# A minibinder against a Mucilaginibacter DinB family protein

The starting design is a 72-residue helical minibinder modelled against a DinB family protein from Mucilaginibacter. Helix 2 lies across the middle of the site, with helices 1 and 3 adding contacts.

Target sequence: MEFLLDIAKHTRLNFINLMDGLTIEQLNVIPQGFNNNIAWNFNHIVAAQQILCYVRGHVDTRIPLDKITKYQRGTSPDEFISEEELAYYKEQAFTLLETLKADVDAGIFNNYEAVTTMFGVTLNNVNDAIAYFVTHDNLHFGYALSLRRAVLAEAEQLESQNTINNN

Starting binder: MPELTPNQRRFLASEDGDALERHVERIVIEARERGLSEEDALDEARERLENQGASPAVAAVLISRVRAKLSQ

Folding the sequences together gives this model.
Amino acid sequence: MEFLLDIAKHTRLNFINLMDGLTIEQLNVIPQGFNNNIAWNFNHIVAAQQILCYVRGHVDTRIPLDKITKYQRGTSPDEFISEEELAYYKEQAFTLLETLKADVDAGIFNNYEAVTTMFGVTLNNVNDAIAYFVTHDNLHFGYALSLRRAVLAEAEQLESQNTINNN
Amino acid sequence: MPELTPNQRRFLASEDGDALERHVERIVIEARERGLSEEDALDEARERLENQGASPAVAAVLISRVRAKLSQ
Repeated sequence: MEFLLDIAKHTRLNFINLMDGLTIEQLNVIPQGFNNNIAWNFNHIVAAQQILCYVRGHVDTRIPLDKITKYQRGTSPDEFISEEELAYYKEQAFTLLETLKADVDAGIFNNYEAVTTMFGVTLNNVNDAIAYFVTHDNLHFGYALSLRRAVLAEAEQLESQNTINNN
Repeated sequence: MPELTPNQRRFLASEDGDALERHVERIVIEARERGLSEEDALDEARERLENQGASPAVAAVLISRVRAKLSQ
């Protein structure tokens, strides 16, 4: 467990570093060919941890339910994600890893409801859910890297057109 | 019925919403085992959902579904 949570912590640190190089406007861009933005993907991994561990575990979630459902699987951003909202999820991203460790050590996940994920793997307990969300975090981090590349490429293309027109 | 947002409707129709409904049912059953009436147990579950940050609309739907389930 501790090693997997250490991976999750570092994935989330790297995800934040990816975002810190971009403006809030850029974090909200949905590039051509994509269905969501970088800020949504970050908030989604926080929401997914709560669903996979707490909702499936029949334990009350550790952040408000409405903040989880806002970024659940199958949503896409239909409103701008403010710096304040993103800051909430950035803080919770780490607080919730510590809370999860404490809750596992307290043995509160005795009634975990098995689920077969979209990936095809069946999660039978909270330890399976932890292993899964750690991989899921990295999937969304990788997707965010692709989003960043597309966002920067579109900005560079606009710059080239302006240079051509001004010359 | 209180109005649900599109995201709330999507959640309540999903497998994860079904899991939350079963969690609420367990809360009600445990309250009944402590001696609460069905109505008082449902009230306790509603209050717990709202304290957990569920909107009144979401809580109302889940309580209604659990009430119907326990009646059958």

Binder Phe11 rests against target Thr69 and Gln72, while binder Asp16, Arg22 and Arg48 form salt bridges with target Arg56, Glu113 and Asp60, respectively.

All structures and binding effects here are computed, not measured. Each trial edits the template, the best binder so far, which is initially the starting design.

## The loop after helix 3 and the first two helices

What does p.Ser55Phe do in the loop?

Prediction: It is expected to reduce affinity. Serine only grazes target Asp66, whereas the phenylalanine variant makes a backbone hydrogen bond with it, and binder Gln52 and Ala54 settle against target Leu65. These gains do not explain the decline.

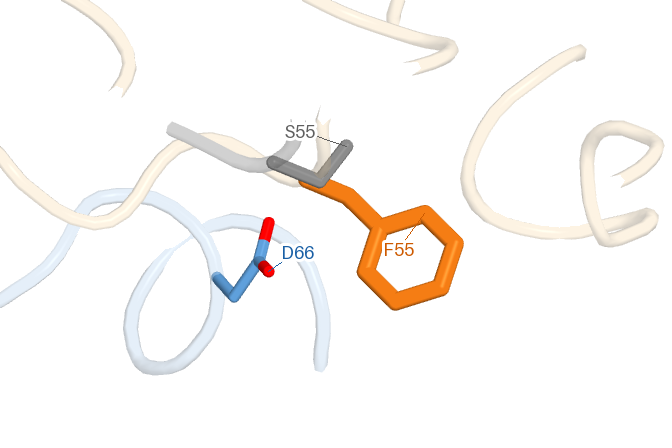
The p.Ser55Phe edit beside target Asp66, with the old side chain gray, the new one orange and target residues blue. In every panel, a dashed line is a polar contact in that particular model; the text goes by what most predictions agree on, which may be fewer bonds.

How does p.Leu20Met fare in helix 2?

Prediction: Computed binding is about the same. Methionine keeps leucine's contact with target Leu65 and also reaches Val55. This nonpolar patch seems to accept either greasy side chain, and the template keeps leucine.

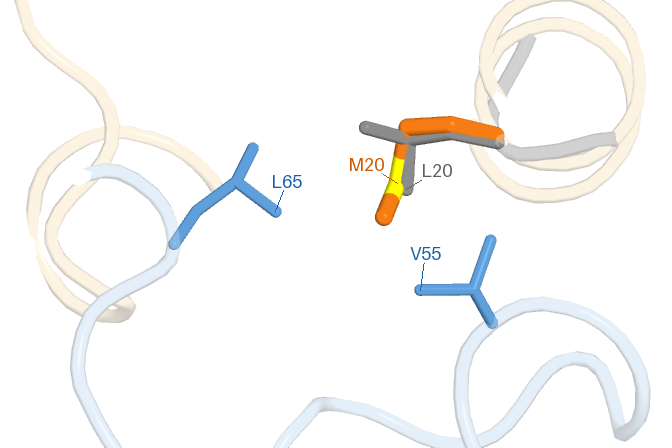
The p.Leu20Met edit with target Val55 and Leu65.

What follows from p.Arg10Thr in helix 1?

Prediction: Little change in affinity is expected. Arginine skims target Gln72, Gly74 and Thr75, while the shorter threonine sits against Gly74. The positive charge appears dispensable here.

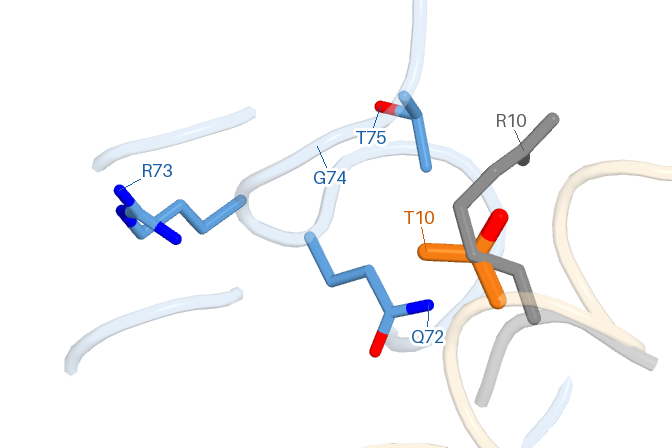
The p.Arg10Thr edit with target Gln72, Gly74 and Thr75.

What about p.His23Gly in helix 2?

Prediction: The calculation has no real preference. Histidine lies against target His58 and Val59 and hydrogen-bonds to His58 and Asp60; glycine retains only a faint touch on His58. The contacts do not explain why so much can go at no evident cost.

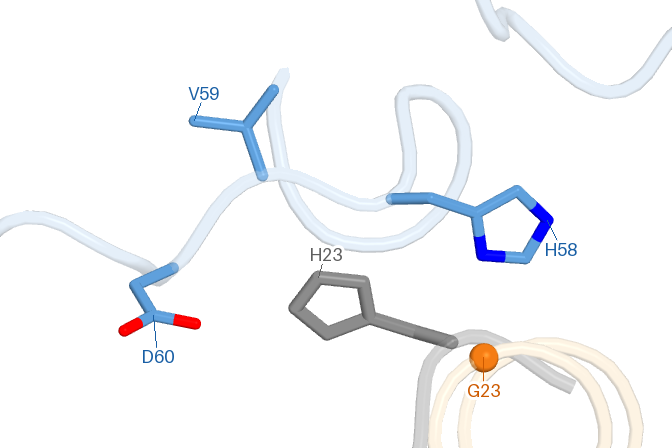
The p.His23Gly edit with target His58, Val59 and Asp60.

How does helix 2 take p.Ala19Met?

Prediction: The edit is predicted to weaken binding. Alanine rests against target Arg56, and methionine extends that contact to Glu113 and Val115. Despite its wider reach, the long side chain may crowd a spot where the helix sits close to the target.

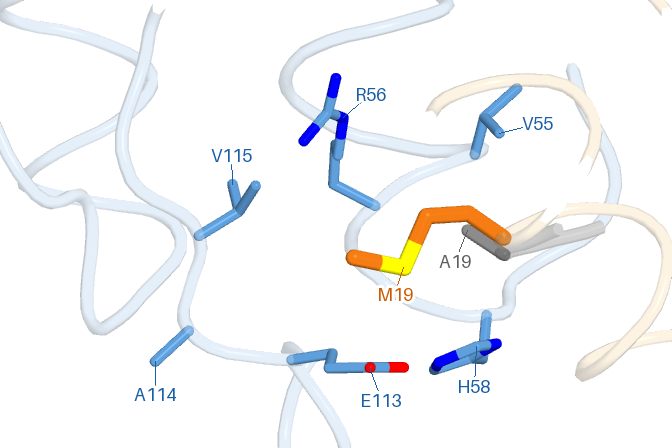
The p.Ala19Met edit with target Arg56, Glu113 and Val115.

## Helix 3, helix 1 and the loop

What does p.Arg48Met do in helix 3?

Prediction: The calculation disfavors it. Arginine's salt bridge with target Asp60 disappears, and methionine hardly reaches that residue. Binder His23 and Arg26 also lose contact with target Val59 and Asn111, respectively. A long side chain without the charge seems insufficient.

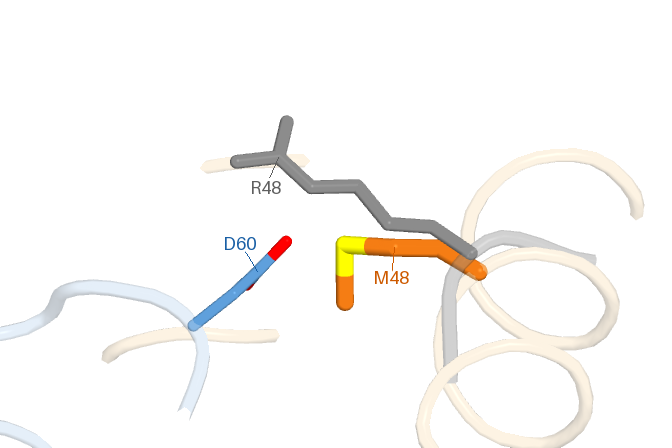
The p.Arg48Met edit beside target Asp60.

How does p.Arg10Asn fare in helix 1?

Prediction: Expected affinity is essentially unchanged. Asparagine brushes target Gln72 and Gly74 much as arginine does, without reaching Thr75. As with threonine, this suggests a tolerant position.

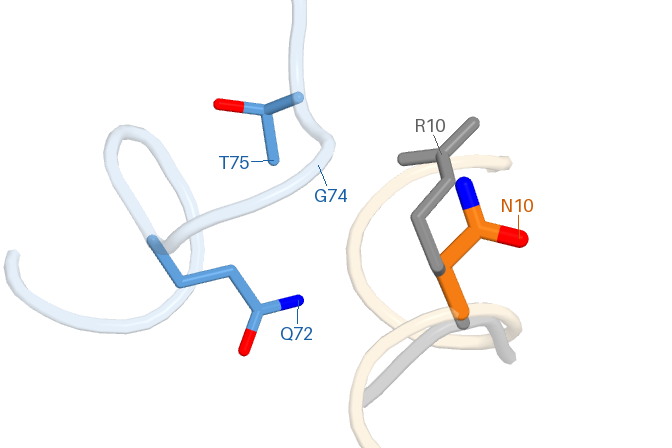
The p.Arg10Asn edit with target Gln72, Gly74 and Thr75.

What happens next door with p.Phe11Ile?

Prediction: The calculation strongly disfavors it. Phenylalanine lies against target Thr69 and Gln72, but the isoleucine variant cannot be placed reliably, so its contacts are unknown. A broad, flat ring may provide an anchoring surface that a smaller, branched side chain cannot.

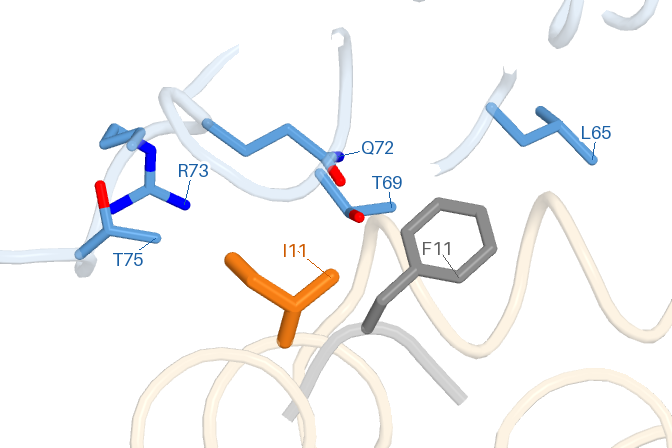
The p.Phe11Ile edit with target Leu65, Thr69 and Gln72.

What is the effect of p.Ala54Arg in the loop?

Prediction: A large drop in affinity is expected. Alanine lightly touches target Leu65 and Asp66, whereas arginine presses against Leu65, and binder Gln52 switches its hydrogen bond from target Thr61 to Asp60. A bulky, charged group beside a nonpolar leucine may disturb the local fit.

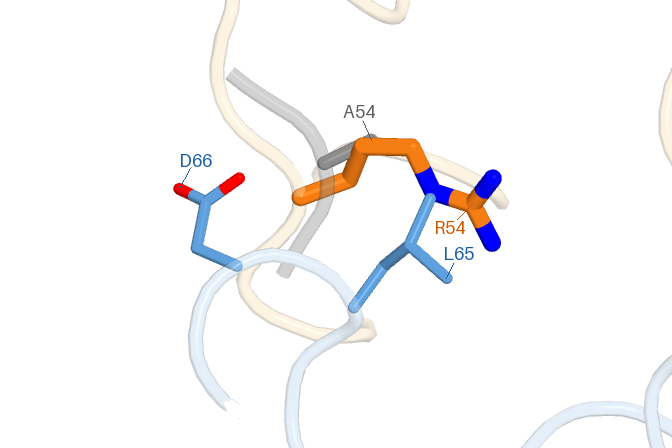
The p.Ala54Arg edit with target Leu65 and Asp66.

## Helices 2 and 3

What comes of p.Arg22Ile in helix 2?

Prediction: Modelled binding stays roughly level. Arginine pairs with target Glu113 but also sits near the positive Arg56. Isoleucine gives up both the attraction and the repulsion, which may cancel, and leans on target His58 instead.

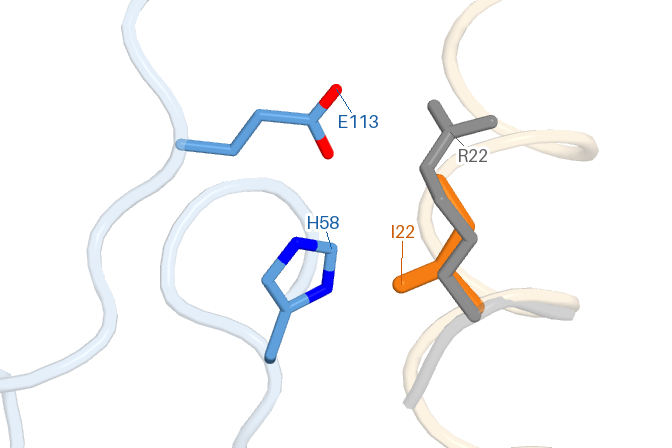
The p.Arg22Ile edit with target His58 and Glu113.

And p.Ala19Gly, in the same helix?

Prediction: This edit is predicted to weaken binding greatly. Alanine's contact with target Arg56 fades to glancing touches there and on Val55, His58 and Glu113, and binder Asp16 loses its salt bridge to Arg56. Given the methionine result, alanine's methyl group seems to fit well, and glycine may also loosen the helix.

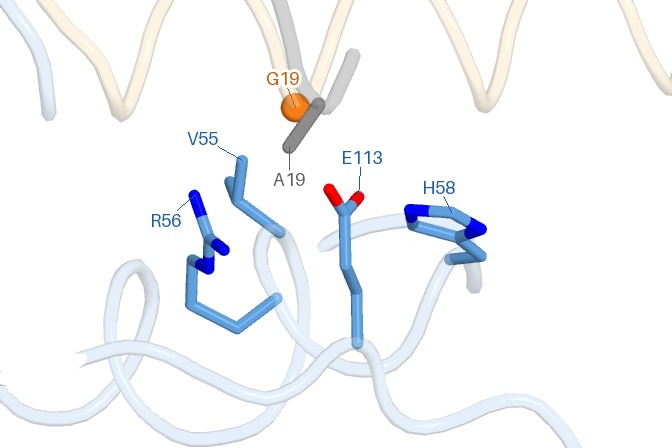
The p.Ala19Gly edit with target Val55, Arg56, His58 and Glu113.

How does p.Gln52Tyr fare in helix 3?

Prediction: Lower affinity is expected. Tyrosine keeps glutamine's contact with target Asp60 and the backbone-to-backbone hydrogen bond with Leu65, but loses the hydrogen bond to Thr61. The ring may be too bulky to place a polar group where Thr61 can use it.

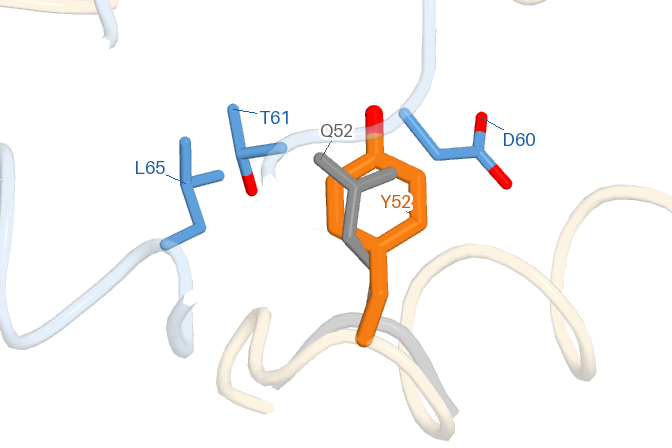
The p.Gln52Tyr edit with target Asp60, Thr61 and Leu65.

## Around target Asp66, Asp60 and His58

What does p.Gln8Glu do in helix 1?

Prediction: It is predicted to strengthen binding, and this variant becomes the template. Glutamine just grazes target Asp66, and glutamate makes no consistent target contact. The contacts therefore do not explain the gain, which may be indirect.

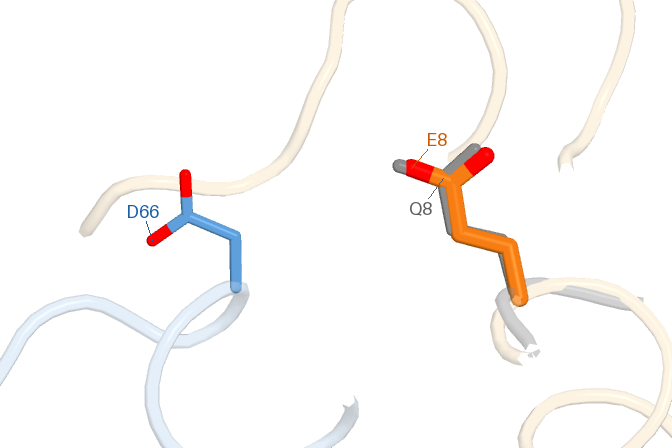
The p.Gln8Glu edit with target Asp66.

What follows from p.Arg48Asn in helix 3?

Prediction: Computed binding weakens. The short, neutral asparagine scarcely meets target Asp60 and loses arginine's salt bridge, although binder Asn7 gains a contact with target Thr75. Together with the methionine result, this points to the value of the charge pair, and arginine stays.

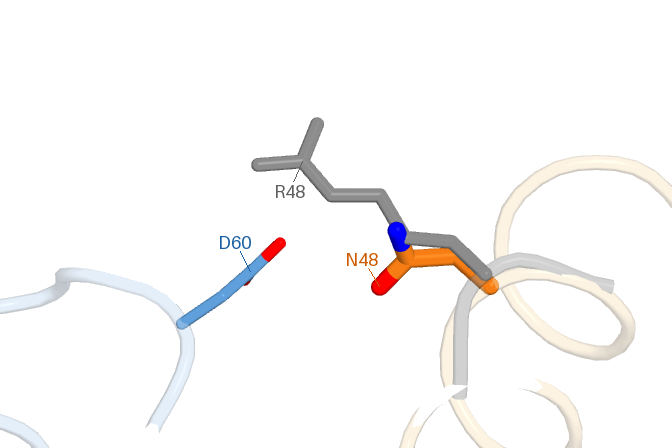
The p.Arg48Asn edit beside target Asp60.

How does helix 3 take p.Gln52Asn?

Prediction: The edit is expected to enhance affinity, and it joins Glu8 in the template. In the preceding template, glutamine contacts target Asp60 and bonds backbone to backbone with Leu65, but no longer hydrogen-bonds to Thr61. Asparagine keeps the first two interactions and restores the third, perhaps because its shorter side chain positions the amide better.

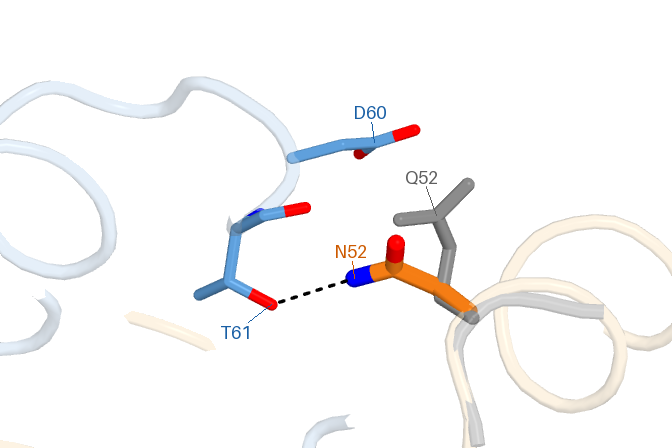
The p.Gln52Asn edit with target Asp60 and Thr61.

What about p.Arg22Glu in helix 2?

Prediction: The calculation rates it about level with the template, which keeps arginine. Glutamate loses the salt bridge to target Glu113, removes the like-charge pairing with Arg56 and rests against His58. As with isoleucine, the changes may offset each other.

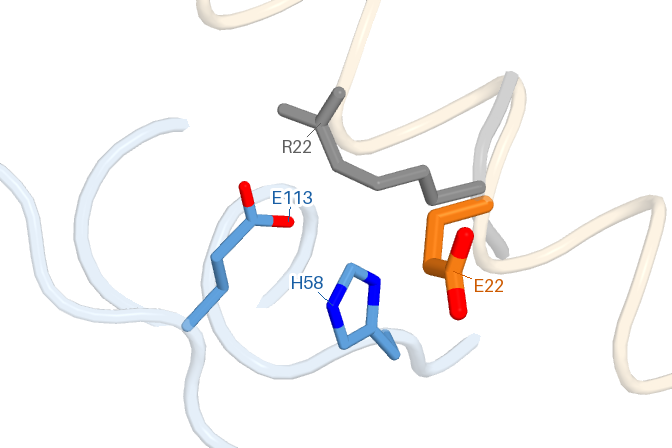
The p.Arg22Glu edit with target His58 and Glu113.

## The whole interface

The best design overall is p.Gln8Glu + p.Gln52Asn. It is predicted to bind more strongly than the starting design, and its interface is modelled with confidence.

Final binder: MPELTPNERRFLASEDGDALERHVERIVIEARERGLSEEDALDEARERLENNGASPAVAAVLISRVRAKLSQ

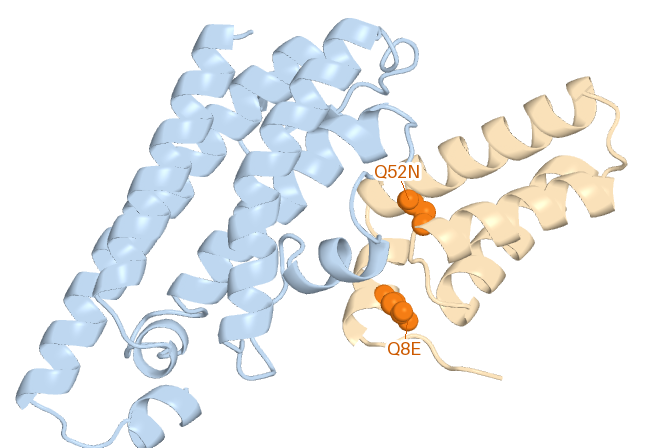
The final complex, with the target pale blue, the binder pale orange and the side chains changed by p.Gln8Glu + p.Gln52Asn shown as orange spheres.

For this target, the predictions favor a binder with aromatic Phe11 against target Thr69 and Gln72, small Ala19 against target Arg56, positive Arg48 paired with target Asp60, and a short amide, Asn52, bonding to target Thr61. They also favor binder Glu8, for unclear reasons. Binder Asp16 pairs with target Arg56 in the final model, though it is never edited.

Binder position 20 accepts either leucine or methionine beside target Leu65, and positions 10, 22 and 23 tolerate the replacements tried. The predictions argue against bulky side chains at binder positions 19, 52, 54 and 55, glycine at 19, isoleucine at 11 and a neutral residue at 48.